# Antibody Fv design against a DUF5666 domain-containing protein

This site mixes charged and polar side chains with exposed backbone and small nonpolar patches, so a binder must pack closely without stranding polar groups. The target is a DUF5666 domain-containing protein from Pseudomonadota. All structures and binding effects here are computed, not measured.

Target: MNSKIWHGLGAAGLALVLGASAALAQQPQMMRVRGTIEKVDGNTLTVKARDGVNLTIKTTDTVRVLGLAKASLADIGVDSYIGVTAMPQPDGSQKAVAIHIFTPQQRGVAEGHRPWDLQPNSTMTNAAVGSKVAAAEGNVLMMKYKGGEKKVVVTPQTSIVKVVPGEKSEIKAGAKIIIMGAAKQPDGTLQAAALYVGKDGITPPM

Starting Fv: VH: EVQLQQSGAELVKPGASVKISCKASGYTSTNSKMNWVKQSRGKSLEWIGYINTNTDEINYNQRFKGKATLTVDKSSSTAYIQLNSLTSEDSAVYYCARLIIGPIPLNEYWGQGTSVTVSS VL: DIVMTQTTSSLSASLGDRVTISCRASQDIDYFVNWYQQKPDGTVKLLLYYAKLLDSGVPSRFSGSGSGTDYSLTISNLEPEDIATYYCQQYKSLTRTFGGGTKLEIK

The predicted pose of the binder on its target:
């Protein structure tokens, strides 16, 4: 396995080298994978990534499958816990590209605001919705998290999905998936404990 | 293997307060919700609330607001519940239950329970 | 609060039997239900989440089913370690509520 596969997967997992302690050498790099399953062979998946490169992803015996189903702004209320993929605007607001609605048990996952790898300069904000206000160009969500808040503008172009149950049978050729964290193994292979599958042909938008 | 170790049984008088600890061991977990659950003798489980150990978000069952106070000491990986103004109705076993929050999968672990007896 | 009702408070069954424990919610809970096992010594363990997904390490003889307001836990091929009280719990609402429990005894 050569390191070129990692060049296209985003920068978030790669800032590790200086003064590397035994602790850094002992922990796997986590990588986000977006793609289409090309082949399933037992617990081994061949996934075609967005850049066209095929990745070998090994699942675990206890792999968890969740779905991403189409949703709408009406499914987002005050106190919903959501993840927003957005583009920063000059006025400090976040223009939503995609929103995914978490389950109640996922409330609090990765709370905060950070750079994202969907597209250049994109961000991810995970937080509860503090308010939802209609405006001329779409709805405005105020998202509050520990240490800050973000104003999010939702437009008709914003892709909205919700997390739903998935089944192992959905791990099949043609499935469109996102793996939020695939662990790079010492031998260069990738291992996933969980994945999201787009329902009804949906490409995961986040 | 992850373990939650709760403090020992308490025998207390009406009107007193008690503080129960729940210490996580086995690894240094960061993003989790520590839930607390009450079980009176011969009764079902009753959810008291949780505290998010990363964000400090606290959510209480309305019936326990004013009765219970949830806190966490992050340096010792220990969560606490304080029960105030105890009456015989507060006699129960109290459990902590830790939900580790990740994208998926979710993992949930329970402490062994702490018996509180309120007697005159 | 959403009320969870387990109408059967206790059950006796033989080793190897198949048993089903029912749970009804006072409103649609959209699969947001967990099943817990409480052993006689007080030890509590999550068995199933999201109505039918097995927690890690739970034997496949445990299964869940249902939708809307009606949910069930099924134990096939009962074993001695299955002596316990079984609780359903909804988490559709912020305030989580448990059923009354069903005590399973091996006769």
């Amino acid at each position: 396995m050569n390191s070129k596969i990692w060049h296209g997967l985003g920068a978030a997992g790669l800032a590790l080298v200086l003064g590397a302690s035994a602790a850094l050498a002992q922990q796997p790099q986590m990588m986000r994978v977006r793609g289409t399953i090309e082949k399933v062979d037992g617990n081994t998946l061949t996934v075609k990534a967005r850049d066209g490169v095929n990745l070998t992803i090994k699942t675990t015996d206890t792999v968890r499958v969740l779905g991403l189903a189409k949703a709408s702004l009406a499914d987002i209320g005050v106190d919903s816990y959501i993840g927003v993929t957005a583009m920063p605007q000059p006025d400090g607001s976040q223009k939503a590209v995609a929103i995914h609605i978490f389950t109640p048990q996922q409330r609090g996952v990765a709370e905060g605001h950070r750079p994202w790898d969907l597209q250049p300069n994109s961000t991810m904000t995970n937080a509860a919705v503090g308010s939802k206000v209609a405006a001329a160009e779409g709805n405005v969500l105020m998202m509050k998290y520990k240490g800050g808040e973000k104003k999010v503008v939702v437009t008709p172009q914003t892709s909205i999905v919700k997390v739903v149950p998935g089944e192992k049978s959905e791990i099949k050729a043609g499935a469109k998936i996102i793996i939020m964290g695939a662990a790079k193994q010492p031998d260069g292979t990738l291992q996933a404990a969980a994945l999201y599958v787009g329902k009804d042909g949906i490409t995961p938008p986040m | 293997e992850v373990q939650l170790q709760q403090s020992g049984a308490e025998l207390v008088k009406p009107g007193a307060s008690v503080k129960i600890s729940c210490k996580a061991s086995g690894y240094t977990s960061t993003n989790s919700k520590m839930n607390w659950v009450k079980q009176s003798r011969g009764k079902s489980l009753e959810w008291i609330g949780y505290i998010n150990t990363n964000t400090d978000e606290i959510n209480y069952n309305q019936r326990f607001k004013g009765k219970a106070t949830l806190t966490v000491d992050k340096s010792s990986s220990t969560a606490y519940i304080q029960l105030n103004s105890l009456t015989s109705e507060d006699s129960a076993v109290y459990y902590c239950a830790r939900l580790i929050i990740g994208p998926i999968p979710l993992n949930e672990y329970w402490g062994q329970g702490t018996s509180v007896t309120v007697s005159s | 609060d959403i009320v969870m009702t387990q109408t059967t408070s206790s059950l006796s069954a033989s080793l190897g039997d198949r048993v089903t424990i029912s749970c009804r919610a006072s409103q649609d809970i959209d699969y947001f239900v967990n099943w817990y096992q409480q052993k006689p010594d007080g030890t509590v363990k999550l068995l199933l989440y999201y109505a039918k997904l097995l927690d890690s390490g739970v034997p496949s003889r445990f299964s869940g089913s249902g939708s809307g307001t009606d949910y069930s836990l099924t134990i096939s091929n009962l074993e001695p370690e299955d002596i316990a009280t079984y609780y359903c719990q909804q988490y559709k609402s912020l305030t989580r509520t448990f059923g009354g429990g069903t005590k399973l005894e091996i006769k």

Numbering is sequential along each chain. Binder residues are labelled heavy or light, and the parent is the best design so far.

## Heavy Gly102Glu

Heavy Gly102, in CDR-H3, only grazes target Val109. The variant is predicted to bind much better and becomes the parent. Glutamate packs against Val109 and hydrogen-bonds to the target's Ala110 backbone, probably anchoring the loop. The pose shifts, and heavy Lys33 gains a hydrogen bond to the target's Gln105 backbone.

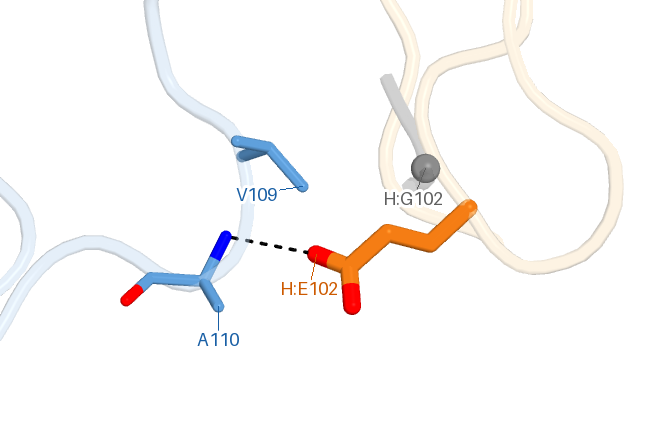
Heavy Gly102Glu by target Val109 and Ala110, with the old side chain gray, the new orange and target residues blue. The close-ups each come from a single predicted structure, whose polar contacts are dashed; the description keeps to bonds found in a majority of the models.

## Heavy Ile104Val and light Leu94Arg

Heavy Ile104 rests on target Ala193, while light Leu94, in CDR-L3, has no stable contact. The result is a tighter predicted binder, and both changes carry forward. Valine largely withdraws from Ala193. Arginine forms a salt bridge with target Asp79 and lies against target Arg107 despite their like charges. The bridge may explain the gain, but neither change is tested alone.

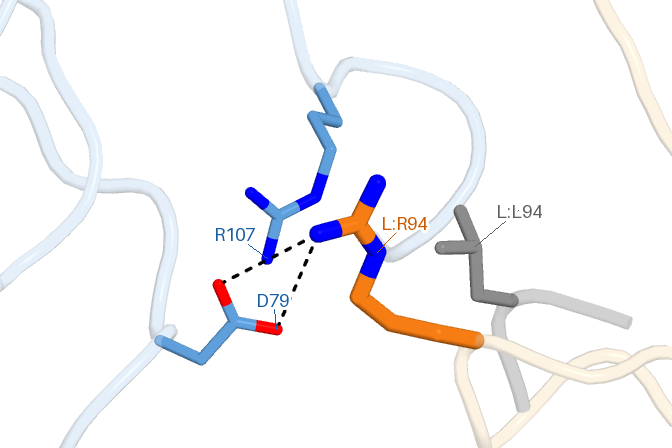
Light Leu94Arg with target Asp79 and Arg107.

## Heavy Asn107Asp and light Tyr91Asn

Heavy Asn107 hydrogen-bonds to target Arg64, and light Tyr91 both packs against and hydrogen-bonds to target Gln105. The pair sharply weakens predicted affinity, so the parent stays. No reliable pose emerges, leaving the cause unresolved.

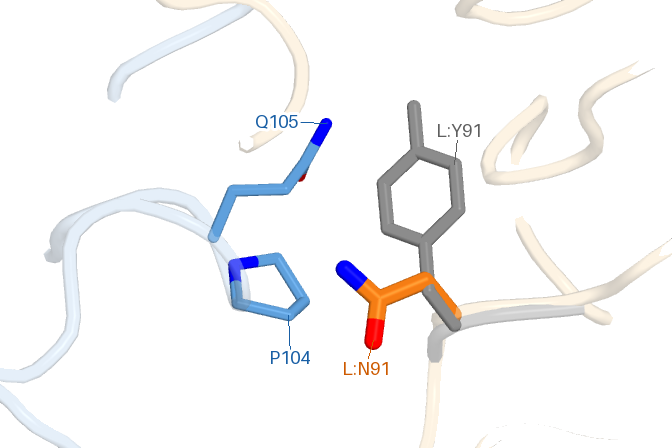
Light Tyr91Asn, overlaid on the parent's pose, with target Pro104 and Gln105.

## Heavy Ser29Ala/Glu57Phe and light Arg94Tyr

Heavy Ser29 has no stable contact, heavy Glu57 brushes target Arg107, and light Arg94 pairs with target Asp79. In this variant, computed binding is much weaker than in the parent. Neither new heavy residue engages the target. Tyrosine packs against and hydrogen-bonds to Arg107, but the salt bridge is gone. Removing charges from this charged patch may be the cost.

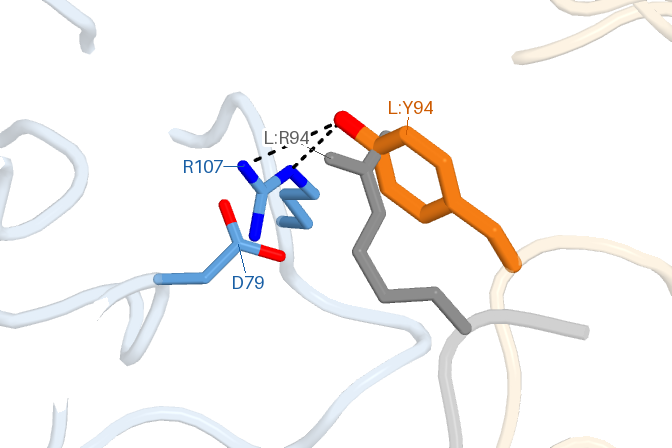
Light Arg94Tyr with target Asp79 and Arg107.

## Heavy Glu57Asp/Glu102Gly and light Leu53Glu

Heavy Glu57 skims target Arg107, heavy Glu102 holds target Val109 and Ala110, and light Leu53, in CDR-L2, covers target Pro165, Gly166 and Glu167. Following these changes, predicted binding falls steeply. The pose shifts, aspartate makes no lasting contact, and light Glu53 retains only Pro165, perhaps repelled by Glu167. Glycine gives up the Ala110 hydrogen bond, undoing the first step, which probably contributes.

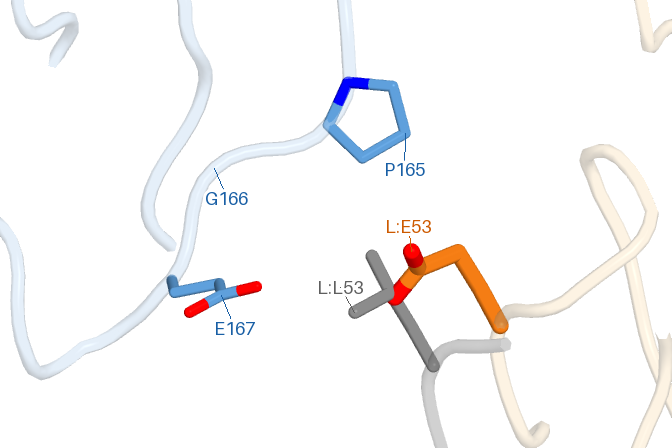
Light Leu53Glu with target Pro165, Gly166 and Glu167.

## Heavy Asn54Asp/Pro103His and light Arg94Gln

Heavy Asn54 and Pro103 make no persistent contact in the parent, while light Arg94 bridges to target Asp79. Applied together, the changes strongly disfavor predicted binding. There is no trustworthy pose to interpret, although glutamine cannot form a salt bridge and replacing proline may loosen CDR-H3.

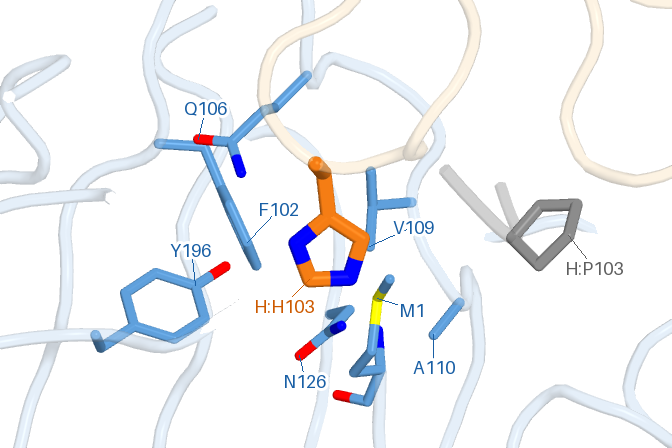
Heavy Pro103His, overlaid on the parent's pose, near target Phe102, Gln106, Val109 and Tyr196.

## Heavy Pro103Leu and light Phe32Leu

Heavy Pro103 lacks a stable contact, and light Phe32, in CDR-L1, lies over target Thr103 and Pro104. According to the prediction, this variant binds worse than the parent. Heavy Leu103 reaches target Met180, but neighboring heavy Glu102 loses its backbone partner, and light Leu32 keeps only Pro104. Either altered loop shape or the missing ring could be responsible.

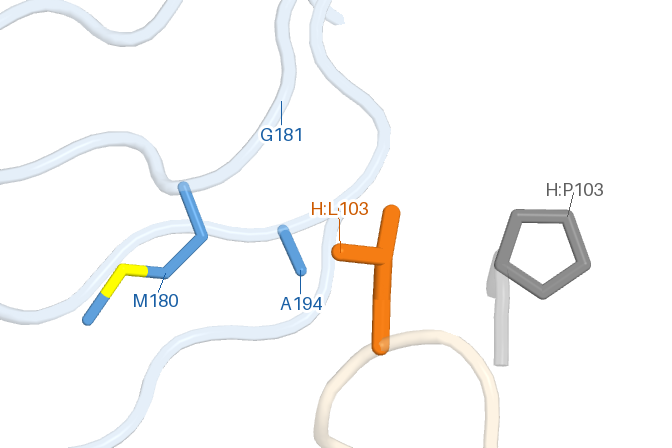
Heavy Pro103Leu, with the parent overlaid on the new pose, near target Met180, Gly181 and Ala194.

## Heavy Leu106Trp/Asn107Thr and light Tyr91His

Heavy Leu106 touches target Gln105 and hydrogen-bonds through its backbone to target Arg64. Heavy Asn107 also bonds to Arg64, and light Tyr91 to Gln105. The result is a far tighter predicted binder, which becomes the parent.

Tryptophan keeps leucine's contacts, adds packing against target Leu66, Gln106, Val163 and Pro165, and hydrogen-bonds to target Thr103. Histidine preserves tyrosine's interactions, while threonine hardly reaches Arg64. The broad indole, with its hydrogen-bond donor, suits this partly polar pocket and probably drives the gain, though no variant isolates it.

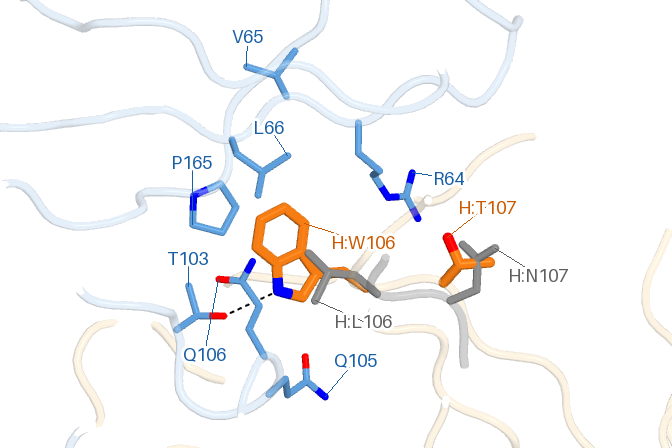
Heavy Leu106Trp/Asn107Thr among target Arg64, Leu66, Thr103, Gln105, Gln106 and Pro165.

## Light Phe32Val/Asp55Leu

Light Phe32 covers target Thr103 and Pro104, and light Asp55 forms a salt bridge with target Arg64. The pair greatly weakens predicted affinity. Valine reaches only Pro104, leucine scarcely meets Arg64, and heavy Trp106 loses both hydrogen bonds. The lost ring and lost charge may each contribute.

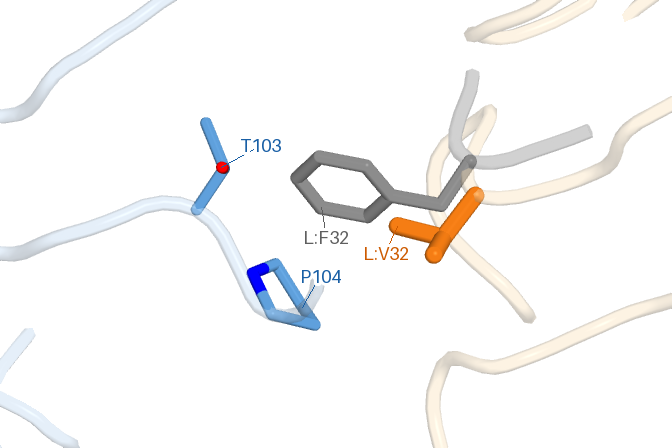
Light Phe32Val with target Thr103 and Pro104.

## Light Tyr50Met

Light Tyr50, in CDR-L2, packs against target Val164 and Pro165. In the variant, modelled binding is weaker than in the parent. Methionine touches the same residues and light Lys52 gains a salt bridge with target Glu167, but heavy Trp106 loses its bond to target Thr103. A rigid ring may support this arrangement better than a flexible chain.

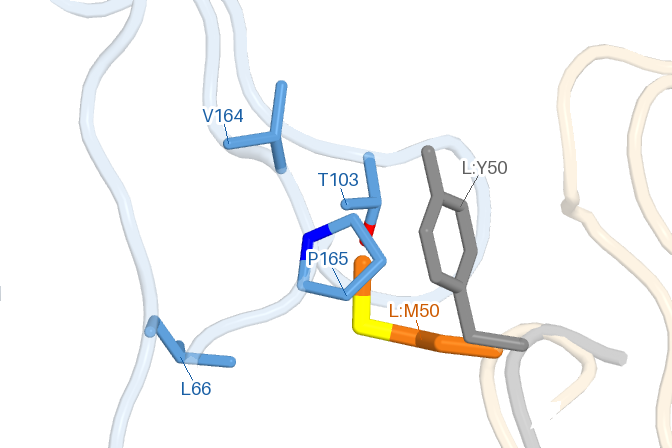
Light Tyr50Met near target Leu66, Thr103, Val164 and Pro165.

## Heavy Asn31His/Ile101Tyr/Trp106His

Heavy Asn31 hydrogen-bonds to the target's Gly108 backbone, heavy Ile101 rests on target Gly108 and Val109, and heavy Trp106 fills its pocket. Following these changes, predicted binding drops sharply. No dependable pose results. Histidine may underfill the pocket and tyrosine may crowd the target loop, but the effects cannot be separated.

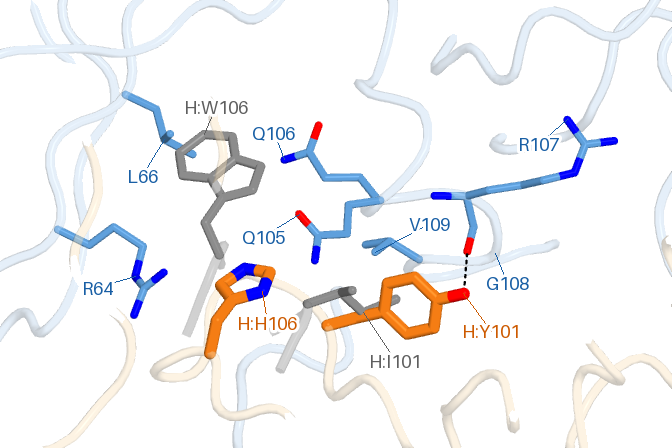
Heavy Ile101Tyr/Trp106His near target Arg64, Leu66 and Gln105 through Val109.

## Light Leu53Asn

Light Leu53 lies across target Pro165, Gly166 and Glu167. Applied to the parent, the change disfavors predicted binding. Asparagine leaves Pro165 and only brushes the other two, and the pose shifts. Like the earlier glutamate, it covers less of this stretch, suggesting a preference for nonpolar packing.

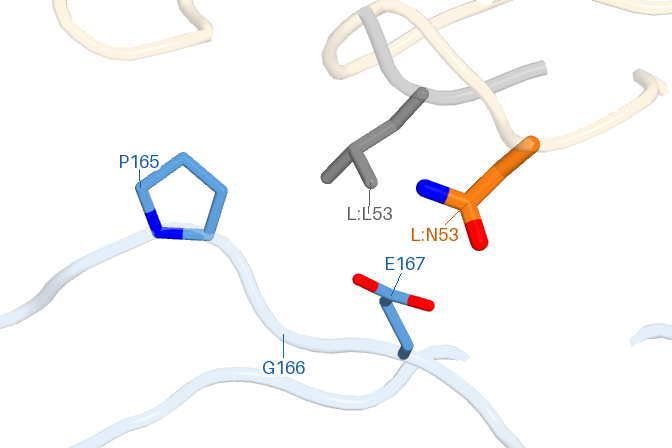
Light Leu53Asn with target Pro165, Gly166 and Glu167.

## Light Phe32Asp

Light Phe32 spans target Thr103 and Pro104. The variant is predicted to bind far worse than the parent. Aspartate retains only Pro104, and heavy Trp106 loses target Thr103 and Val163, despite a new salt bridge between light Asp30 and target Lys162. Leucine and valine also miss Thr103, so the ring's reach probably matters.

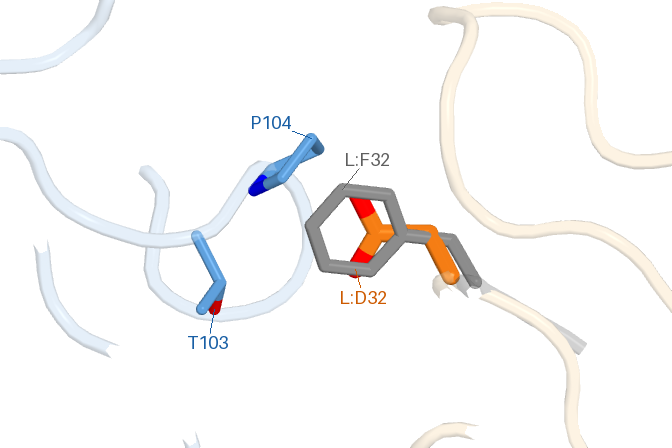
Light Phe32Asp with target Thr103 and Pro104.

## Heavy Asn52Leu and light Tyr49Arg/Tyr50Gly

Heavy Asn52 grazes target Arg107 and Gly108. Light Tyr49, in the framework, rests on target Arg64, and light Tyr50 on target Val164 and Pro165. The result is a much looser predicted binder. Leucine packs against Gly108, but arginine brings positive charge beside Arg64, and glycine abandons tyrosine's contacts. Repulsion and lost packing are both plausible causes.

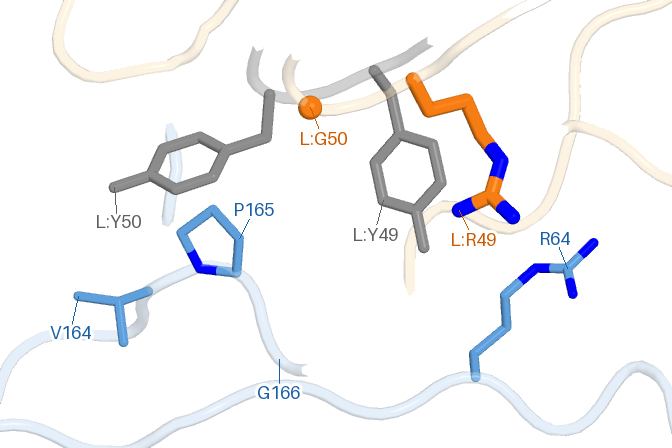
Light Tyr49Arg/Tyr50Gly near target Arg64, Val164, Pro165 and Gly166.

## The resulting design

The best design carries heavy Gly102Glu/Ile104Val/Leu106Trp/Asn107Thr and light Tyr91His/Leu94Arg. It is predicted to bind far better than the start, with a confidently modelled interface.

Final Fv: VH: EVQLQQSGAELVKPGASVKISCKASGYTSTNSKMNWVKQSRGKSLEWIGYINTNTDEINYNQRFKGKATLTVDKSSSTAYIQLNSLTSEDSAVYYCARLIIEPVPWTEYWGQGTSVTVSS VL: DIVMTQTTSSLSASLGDRVTISCRASQDIDYFVNWYQQKPDGTVKLLLYYAKLLDSGVPSRFSGSGSGTDYSLTISNLEPEDIATYYCQQHKSRTRTFGGGTKLEIK

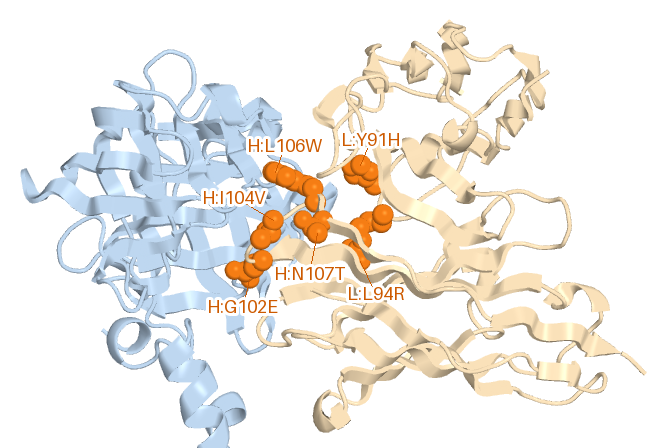
The final complex, with the target pale blue, the binder pale orange and changed side chains as orange spheres.

## What the target wants

The predictions favor tryptophan at heavy 106, between target Leu66, Gln105 and Pro165, and glutamate at heavy 102, reaching the target's Ala110 backbone. Around these, they favor aromatic rings at light 32 and 50, leucine at light 53, and a hydrogen-bonding ring at light 91.

The best design pairs light Asp55 with target Arg64 and heavy Glu57 with target Arg107. Arginine at light 94 is favored more tentatively, since its bridge to target Asp79 is absent from the final model.

The predictions argue against shrinking the rings or making light 53 polar. Less certainly, they disfavor replacing heavy Pro103 or putting positive charge beside target Arg64. A new salt bridge at the edge does not appear to repay disturbed packing at the center.